# Side-chain changes in a minibinder for a lipoprotein-sorting protein

The target was an outer membrane lipoprotein-sorting protein, or possibly one domain of it, from the Bacteroidota/Chlorobiota group.

Target sequence: MINTFKKYIVFVLIIFSANVIAQDIDPIIVLDSAQNKLKNVKSYTADAEIDVDVDFLKMKPRQAKISYIYPNKLDIDTKGFAMIPKYGFRPFMKTINSLDNRAVFTGMEEINGHNCYILTLLPREDSKVVMLKLWIRTEDYLIQRSETFTRHSGSFLIDSFYEDKILPSKMIFQFETKGINMPWKLIGNTIEVDKSKLNDEELKSGTVTIKFTNYSIVYD

Starting binder, 85 residues: FDFFEFVMPKDKSDEELKKAFEKAIDILEEVYKDSKDEKKKETVKNLRKNIDTPEAYEEIFDALQEASEEDSPLLQILLYAILSQ

Predicted complex (target, then binder):
């Protein structure tokens, strides 16, 4: 009777531990799998709409034509200046690999219906980045979310949305930051801004949304 | 590790680029005026030296991009807004 109850508890713990063992994940393998998936993109072209929505700036969306060739050749054709995320337009980024030797598996999370591994990357003590978190989809190793915490400049979060491709249909960058010793008087005299927001003491927040359409993707 | 990069337009004349770069350099000079980092101040001087040389505009643009890679995306956004005038 007691042995039967202990066997049931052990069996339940083994079943629960099998779920935990299935989640006992080597972060190096997960990170490498995500990056290797993106290495298969030989080239792509796409249209992009870039919408910068910062609480003190009045900016119009930009239209761009994107041409990428592995591993790092990127040509962007815009009218006027544009600001784009470094992450996401180049599917393969060596920069993330430079942090992989300090990666830790820190849990699981469902984001927008996708189960994700959570990897925490801890840069060296002298880095300006304190911590990088990656949410990598368990089914296909696509990066669903990233979050970067900096020592002095605030944090930013990137959400990626995929349809039927391994490249995103939309990326949303969210950030909060503040300036230190920014020349707010000169800035306010130079650009059209909400002058009530021009100070070092308020957190500034914003969102950059990029929508990708008309993909043409060449795989290896 | 930084958020953004700037994209130089293909539809702007050298004179339009010069005006945009002059405004961005003015902001950057003011940001750096009290800096202990003499390399940052030297960067501003080199940018101004090259402003009348259209062949150097790609180099100026790259240097503005590198300077905007401080720990704050705010400087990147402000330089972008100024360049986009």
């Amino acid at each position: 009777m007691i042995n039967t109850f202990k066997k049931y508890i052990v069996f339940v713990l083994i079943i629960f531990s099998a779920n935990v063992i299935a989640q006992d994940i080597d972060p190096i393998i997960v990170l490498d799998s995500a990056q290797n998936k993106l290495k298969n993109v030989k080239s792509y072209t796409a249209d992009a709409e870039i919408d910068v929505d910062v609480d003190f700036l009045k900016m119009k969306p930009r239209q761009a034509k994107i041409s990428y060739i592995y591993p790092n050749k990127l040509d962007i054709d815009t009218k006027g200046f544009a600001m784009i995320p470094k992450y996401g337009f180049r599917p393969f980024m060596k920069t993330i690999n430079s942090l992989d030797n300090r990666a830790v598996f820190t849990g699981m999370e469902e984001i927008n219906g996708h189960n994700c591994y959570i990897l925490t990357l801890l840069p060296r003590e002298d880095s300006k980045v304190v911590m990088l978190k990656l949410w990598i989809r368990t089914e296909d190793y696509l990066i669903q979310r990233s979050e970067t915490f900096t020592r002095h400049s605030g944090s930013f979060l990137i959400d990626s949305f995929y349809e039927d491709k391994i490249l995103p249909s939309k990326m949303i960058f969210q950030f909060e930051t503040k300036g230190i010793n920014m020349p707010w008087k000169l800035i306010g005299n130079t650009i059209e801004v909400d002058k009530s927001k021009l100070n070092d003491e308020e957190l500034k927040s914003g969102t950059v949304t990029i929508k990708f359409t008309n993909y043409s993707i060449v795989y290896d | 590790f930084d958020f953004f990069e700037f994209v130089m337009p293909k539809d702007k004349s050298d004179e339009e680029l010069k005006k945009a770069f002059e405004k961005a350099i003015d902001i950057l000079e003011e940001v750096y005026k009290d800096s202990k980092d003499e390399k940052k101040k030297e960067t501003v001087k080199n940018l101004r030296k090259n402003i009348d040389t259209p062949e150097a505009y790609e180099e100026i643009f790259d240097a503005l991009q590198e300077a905007s890679e401080e720990d704050s995306p705010l400087l990147q956004i402000l330089l972008y807004a100024i360049l986009s005038q």

The site combined hydrophobic strand and loop residues, including target F81, M83, I84 and F175, with a helical patch around target W184 and I187 and charged residues such as target D75, K86 and K128. The binder's short strand paired with target A82 and I84, while its first and fourth helices covered nearby nonpolar surface.

All structures and effects on binding described here came from computation, not experiment. Every substitution was made in the binder, and each variant was built from and compared with the best design so far.

## 1. P73L

P73L was expected to leave affinity about the same and was not kept. In the binder's fourth helix, proline had rested against target T177. Leucine reached target F175 instead, while binder L74 took over the T177 contact, suggesting an even exchange.

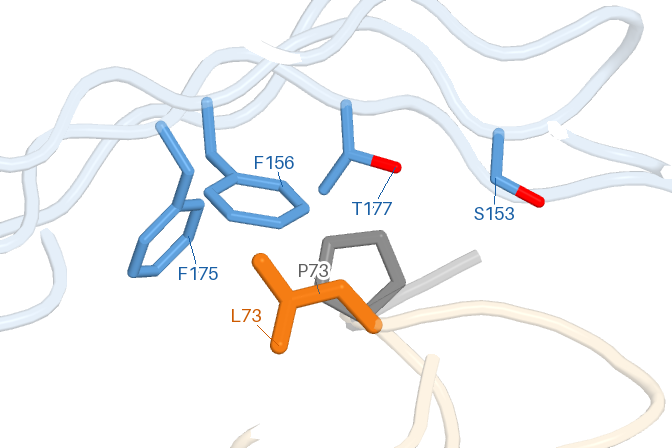
P73L near target F175 and T177, with the old side chain in gray, the new one in orange and target residues in blue. The close-ups each come from a single predicted structure, whose polar contacts are dashed; some don't hold up in repeat predictions, and the text doesn't count them.

## 2. D2N

D2N was expected to enhance affinity and was carried forward. The aspartate in the binder's opening loop had formed a salt bridge with target K86, which neutral asparagine replaced with a hydrogen bond. Binder E69 also lost its salt bridge to that lysine, while binder F3 gained contact with target S153. Exposed ion pairs often contribute little, but these contacts did not clearly explain the gain.

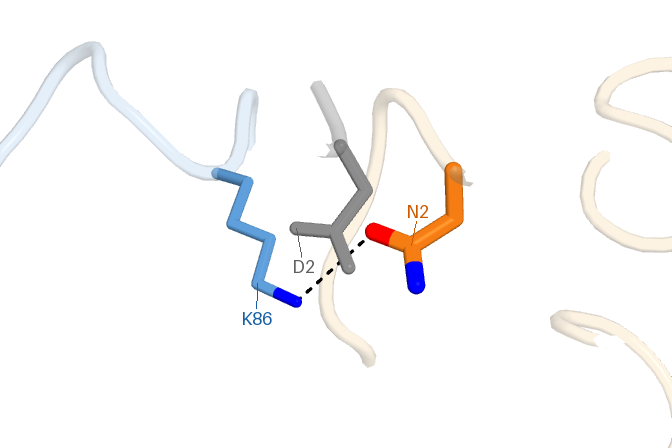
D2N beside target K86.

## 3. S72Q and P73T

Together, S72Q and P73T were expected to reduce affinity sharply, and both were dropped. Binder S72, in the loop before the fourth helix, had no persistent partner, whereas P73 had touched target S153 and T177. The variant could not be placed reliably on the target, leaving its contacts and the cause uncertain. Since leucine had been tolerated at 73, losing proline alone seemed an insufficient explanation.

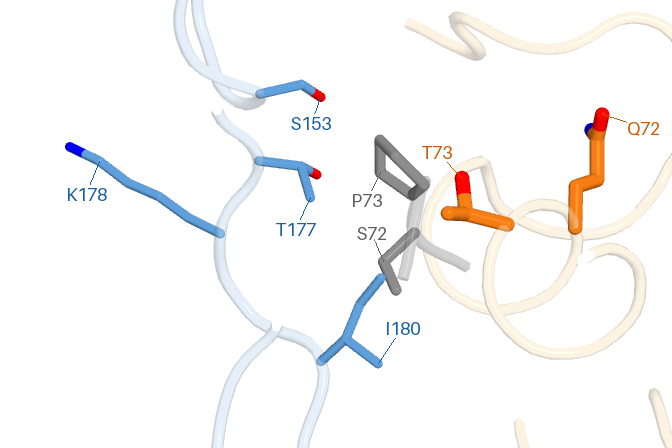
S72Q and P73T near target S153, T177, K178 and I180.

## 4. F4Y and V7I

A reduction in affinity was expected from F4Y with V7I, so neither was retained. Both lay in the binder's strand. Isoleucine kept valine's contacts, including the backbone hydrogen bond to target A82. Tyrosine stayed against target M83 and F173 but traded F175 for I84 and V208. Its hydroxyl may have suited this nonpolar pocket poorly, although crowding by isoleucine could not be excluded.

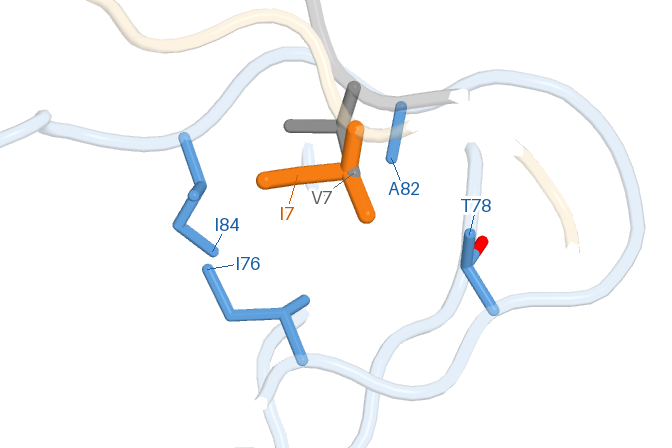
V7I among target I76, T78, A82 and I84.

## 5. D26K and E70D

D26K with E70D was expected to enhance affinity, and this variant became the best design so far. In the binder's first helix, D26 had only grazed target L186, whereas lysine lay against it, plausibly using its long hydrocarbon stem. Loop residue E70 had lacked a regular partner, but aspartate formed a salt bridge with target K128, as did neighbouring binder E69. Either substitution, or both, could have supplied the gain.

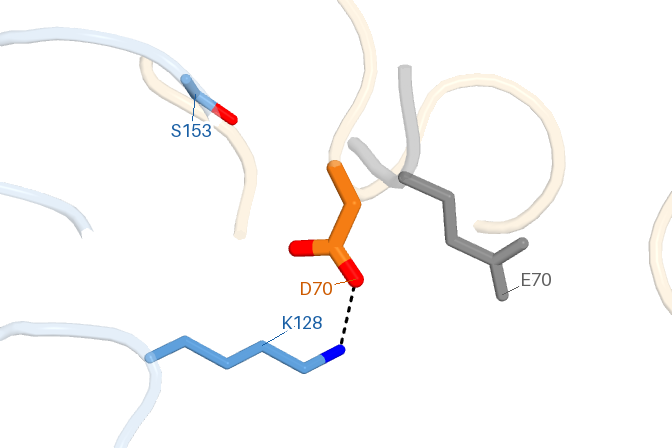
E70D near target K128 and S153, with the old binder laid onto the new pose.

## 6. F3V and K10V

Expected affinity hardly moved with F3V and K10V, which were set aside. At binder loop position 3, valine kept the backbone hydrogen bond to target K86 and contact with F156 and F173, but no longer reached target F175 or residues 153–155. At loop position 10, the salt bridge to target D75 gave way to contact with D77 and a backbone hydrogen bond to T78. Losses and gains may have cancelled.

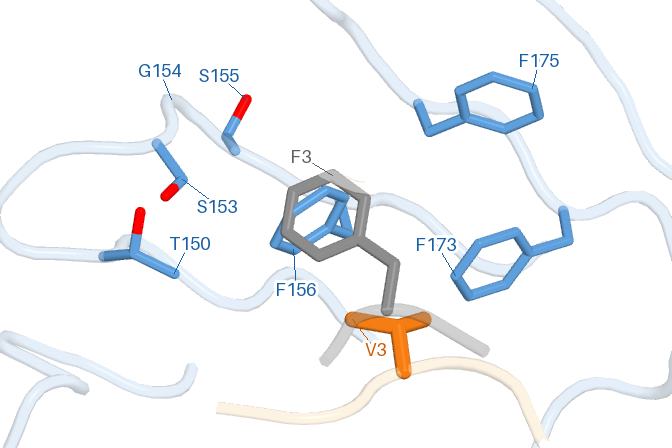
F3V near target S153, F156, F173 and F175.

## 7. V7F and F61W

Combining V7F and F61W was expected to reduce affinity, and the pair was discarded. In the binder's strand, phenylalanine reached target L74 and kept its backbone bond to A82, but no longer nestled against that residue. Tryptophan in the third helix touched target F81, as phenylalanine had. Binder D11 lost its hydrogen bond to the target G80 backbone, hinting that added bulk at either position disturbed the fit.

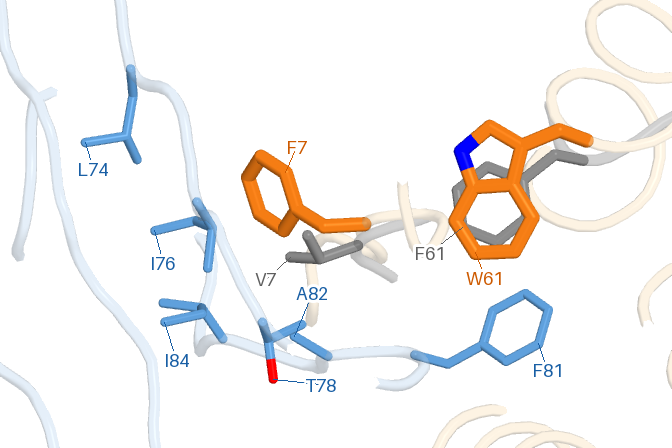
V7F and F61W with target L74, I76, F81, A82 and I84.

## 8. Y80W and S84A

Y80W plus S84A was expected to reduce affinity and went no further. In the binder's fourth helix, tryptophan retained tyrosine's hydrophobic partners, added target V52 and hydrogen-bonded to the target F81 backbone. Alanine, lacking a hydroxyl, gave up serine's hydrogen bond to target R62. That loss or strain from the larger ring may have outweighed the new contacts.

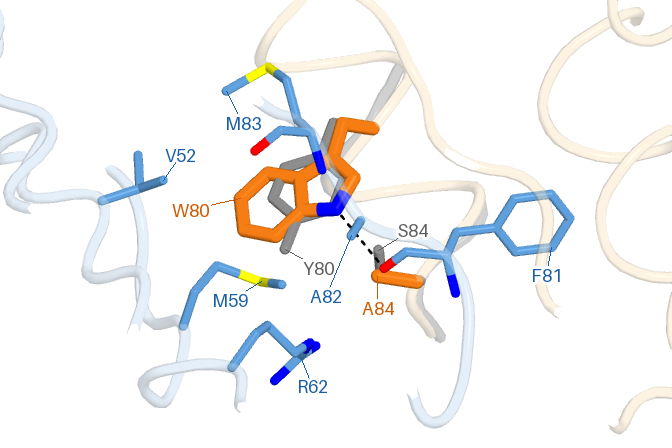
Y80W and S84A near target V52, M59, R62 and F81.

## 9. E5F

On its own, E5F was expected to reduce affinity, so glutamate stayed. This binder strand residue had formed a backbone hydrogen bond with target I84 and a salt bridge with R90. Phenylalanine preserved the backbone bond and added contact with target I76 and K86, but could not pair with the arginine. Binder F1 also slipped away from target T150 and F156. Extra nonpolar contact apparently failed to repay these losses.

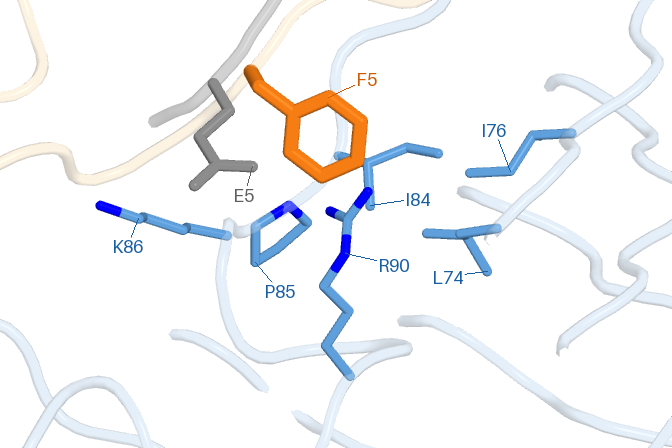
E5F near target I76, I84, K86 and R90.

## 10. K10R and L83I

No appreciable change in affinity was expected from K10R and L83I, and neither was adopted. Arginine preserved the binder loop's salt bridge to target D75 and also touched D77. Isoleucine in the fourth helix met target F81, as leucine had. The hydrogen bond to target R62 passed from binder S84 to Y80. Similar chemistry seemingly maintained a similar interface.

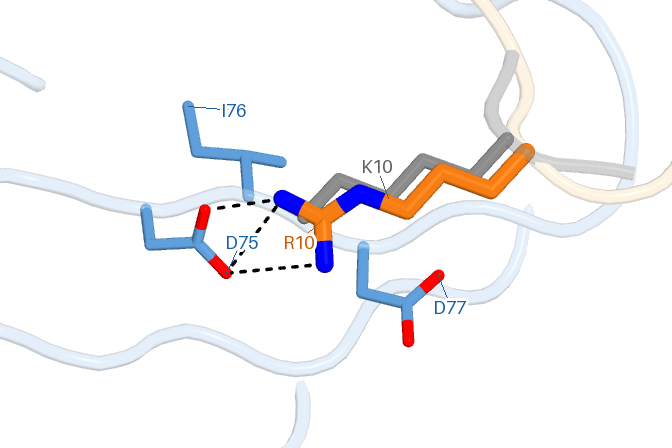
K10R beside target D75, I76 and D77.

## 11. T43A

T43A was expected to be neutral for affinity and was not carried forward. Neither threonine nor alanine at this position in the binder's second helix made lasting contact with the target, which probably explained the indifference.

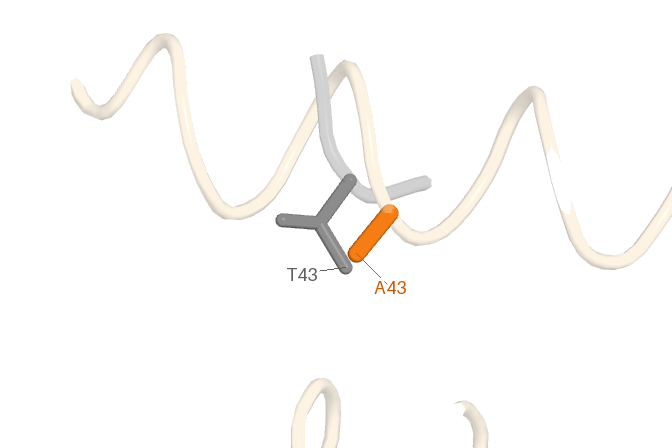
T43A, with no target residue close enough to be drawn.

## 12. F6Y and K23P

A large reduction in affinity was expected for F6Y with K23P, and both were abandoned. Binder F6 had lain against target M83, which tyrosine only brushed. Proline still touched target T190, as lysine had, but it lacks the backbone NH needed within a helix and may have distorted the binder's first helix. Binder F4 also lost target F175. The pairing left each substitution's share unknown.

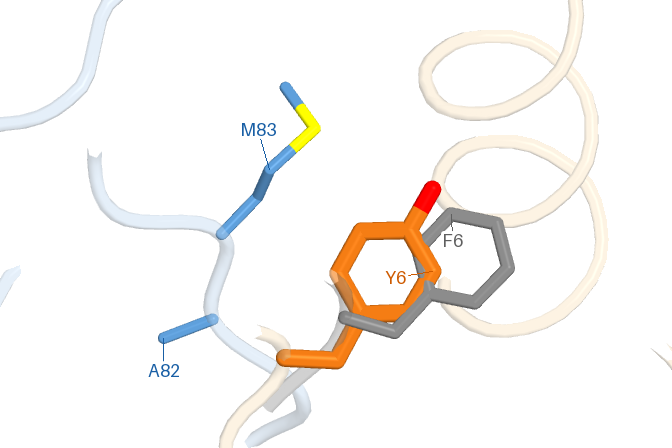
F6Y near target A82 and M83.

## 13. E5W and F6V

E5W and F6V, neighbours in the binder's strand, were together expected to reduce affinity and were not kept. Tryptophan maintained the backbone bond to target I84 but, like phenylalanine earlier, gave up the salt bridge to R90. The small valine made only marginal contact with target M83. Both losses echoed earlier variants, and either could have mattered.

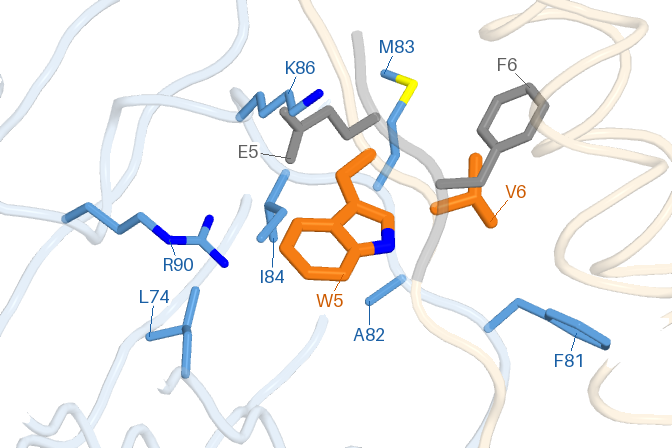
E5W and F6V near target M83, I84 and R90.

## 14. D11E and D70S

With D11E and D70S, affinity was expected to be enhanced, and both loop substitutions entered the best design so far. Glutamate still touched target K79 but lost aspartate's hydrogen bond to the G80 backbone, while binder K10 gained a backbone bond to target T78. Serine exchanged the salt bridge to target K128 for a backbone hydrogen bond to S153, leaving binder E69 paired with the lysine. The loops may have settled more favorably, though neither substitution could be credited alone.

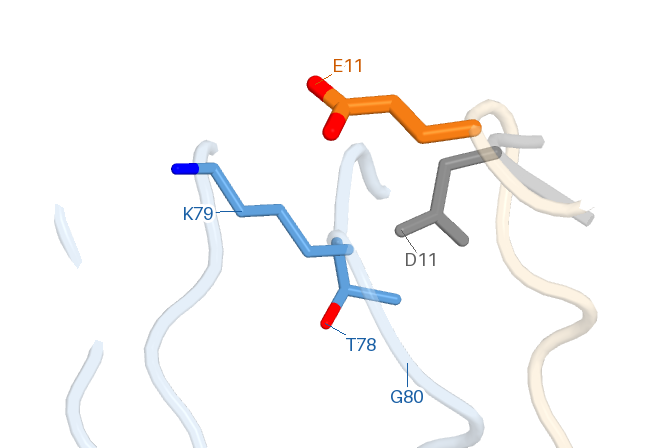
D11E beside target T78, K79 and G80.

## 15. D71E

Lengthening a binder loop residue through D71E was expected to reduce affinity, so aspartate remained. It had rested against target H152, whereas glutamate found no consistent partner. Binder E69 also lost its salt bridge to target K128, and binder P73 lost target F175. With charge unchanged, the shorter side chain probably suited the loop's geometry better.

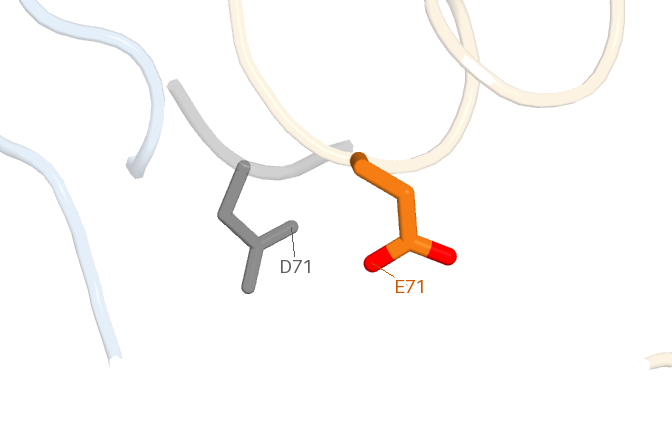
D71E, with the old binder laid onto the new pose and no target residue close enough to be drawn.

## 16. F4D and K12L

The pair F4D and K12L was expected to reduce affinity severely and was rejected. Binder F4 had sat among target M83, I84, P85, F175 and V208, while loop residue K12 only skimmed target residues 79–81. No dependable bound arrangement emerged, so the new contacts were unknown. Placing a charge in the hydrophobic pocket was the likelier cause, but this remained an inference.

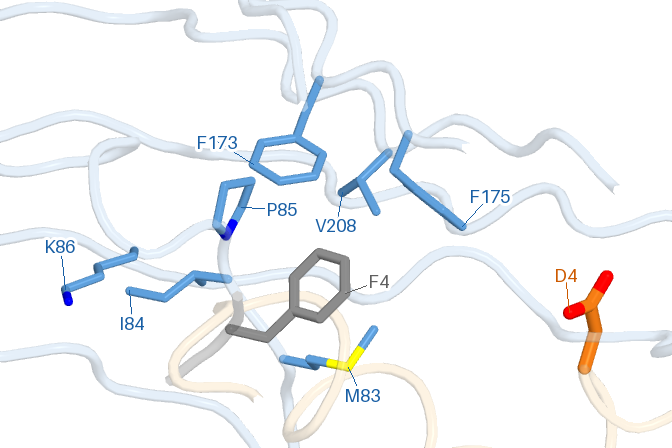
F4D near target M83, I84, P85, F175 and V208, with the variant laid onto the earlier design's pose.

## 17. K10R and F21E

K10R with F21E was expected to reduce affinity greatly, and the variant was dropped. Arginine kept the salt bridge to target D75 but lost the backbone bond to T78. In the binder's first helix, glutamate lost phenylalanine's contact with target F81, and binder P9 and L17 also lost that ring. Because K10R had been tolerated in another pairing, disruption of this hydrophobic cluster by F21E seemed the more probable cause.

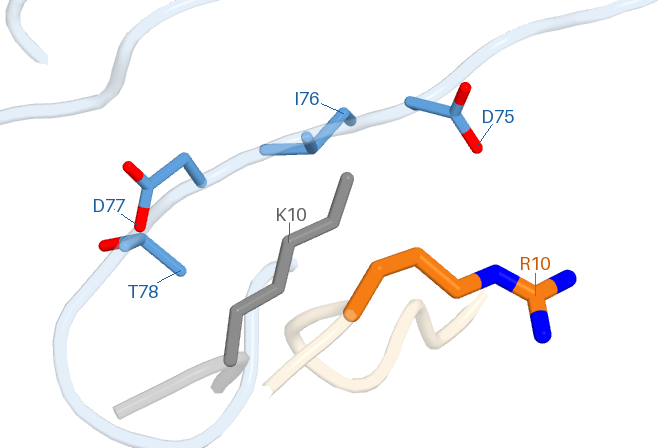
K10R beside target D75, D77 and T78.

## What this target wants from a binder

The best design overall came from variant 14 and differed from the start by D2N, D11E, D26K and E70S. Its modelled interface was confident, and its predicted affinity was far better than that of the starting binder.

Final binder: FNFFEFVMPKEKSDEELKKAFEKAIKILEEVYKDSKDEKKKETVKNLRKNIDTPEAYEEIFDALQEASESDSPLLQILLYAILSQ

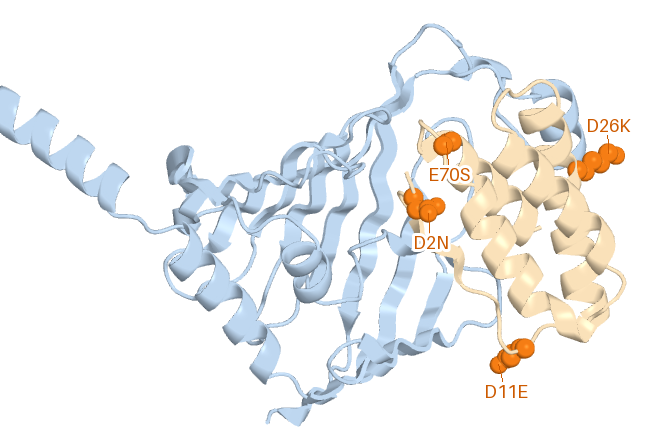
The final complex, with the target in pale blue, the binder in pale orange and side chains that differ from the start as orange spheres.

The predictions favored a binder strand paired with target A82 and I84, with phenylalanines at 4 and 6 against target M83, glutamate at 5 and compact valine at 7. They also favored a nonpolar enclosure for target F81, formed by binder P9, L17, A20, F21, F61 and L83. Binder L74, I77, L78 and I82 covered further hydrophobic surface, although they were never varied.

At the edges, the predictions favored polar binder residues: asparagine at 2, short aspartate at 71 and, each tested only in a pair, glutamate at 11, lysine at 26 and serine at 70. Additional salt bridges were not reliably beneficial. The modelled outcomes argued against an aromatic ring at binder position 5 and, less directly, against charges at 4 or 21, proline within the first helix, and larger side chains where the fit was already close.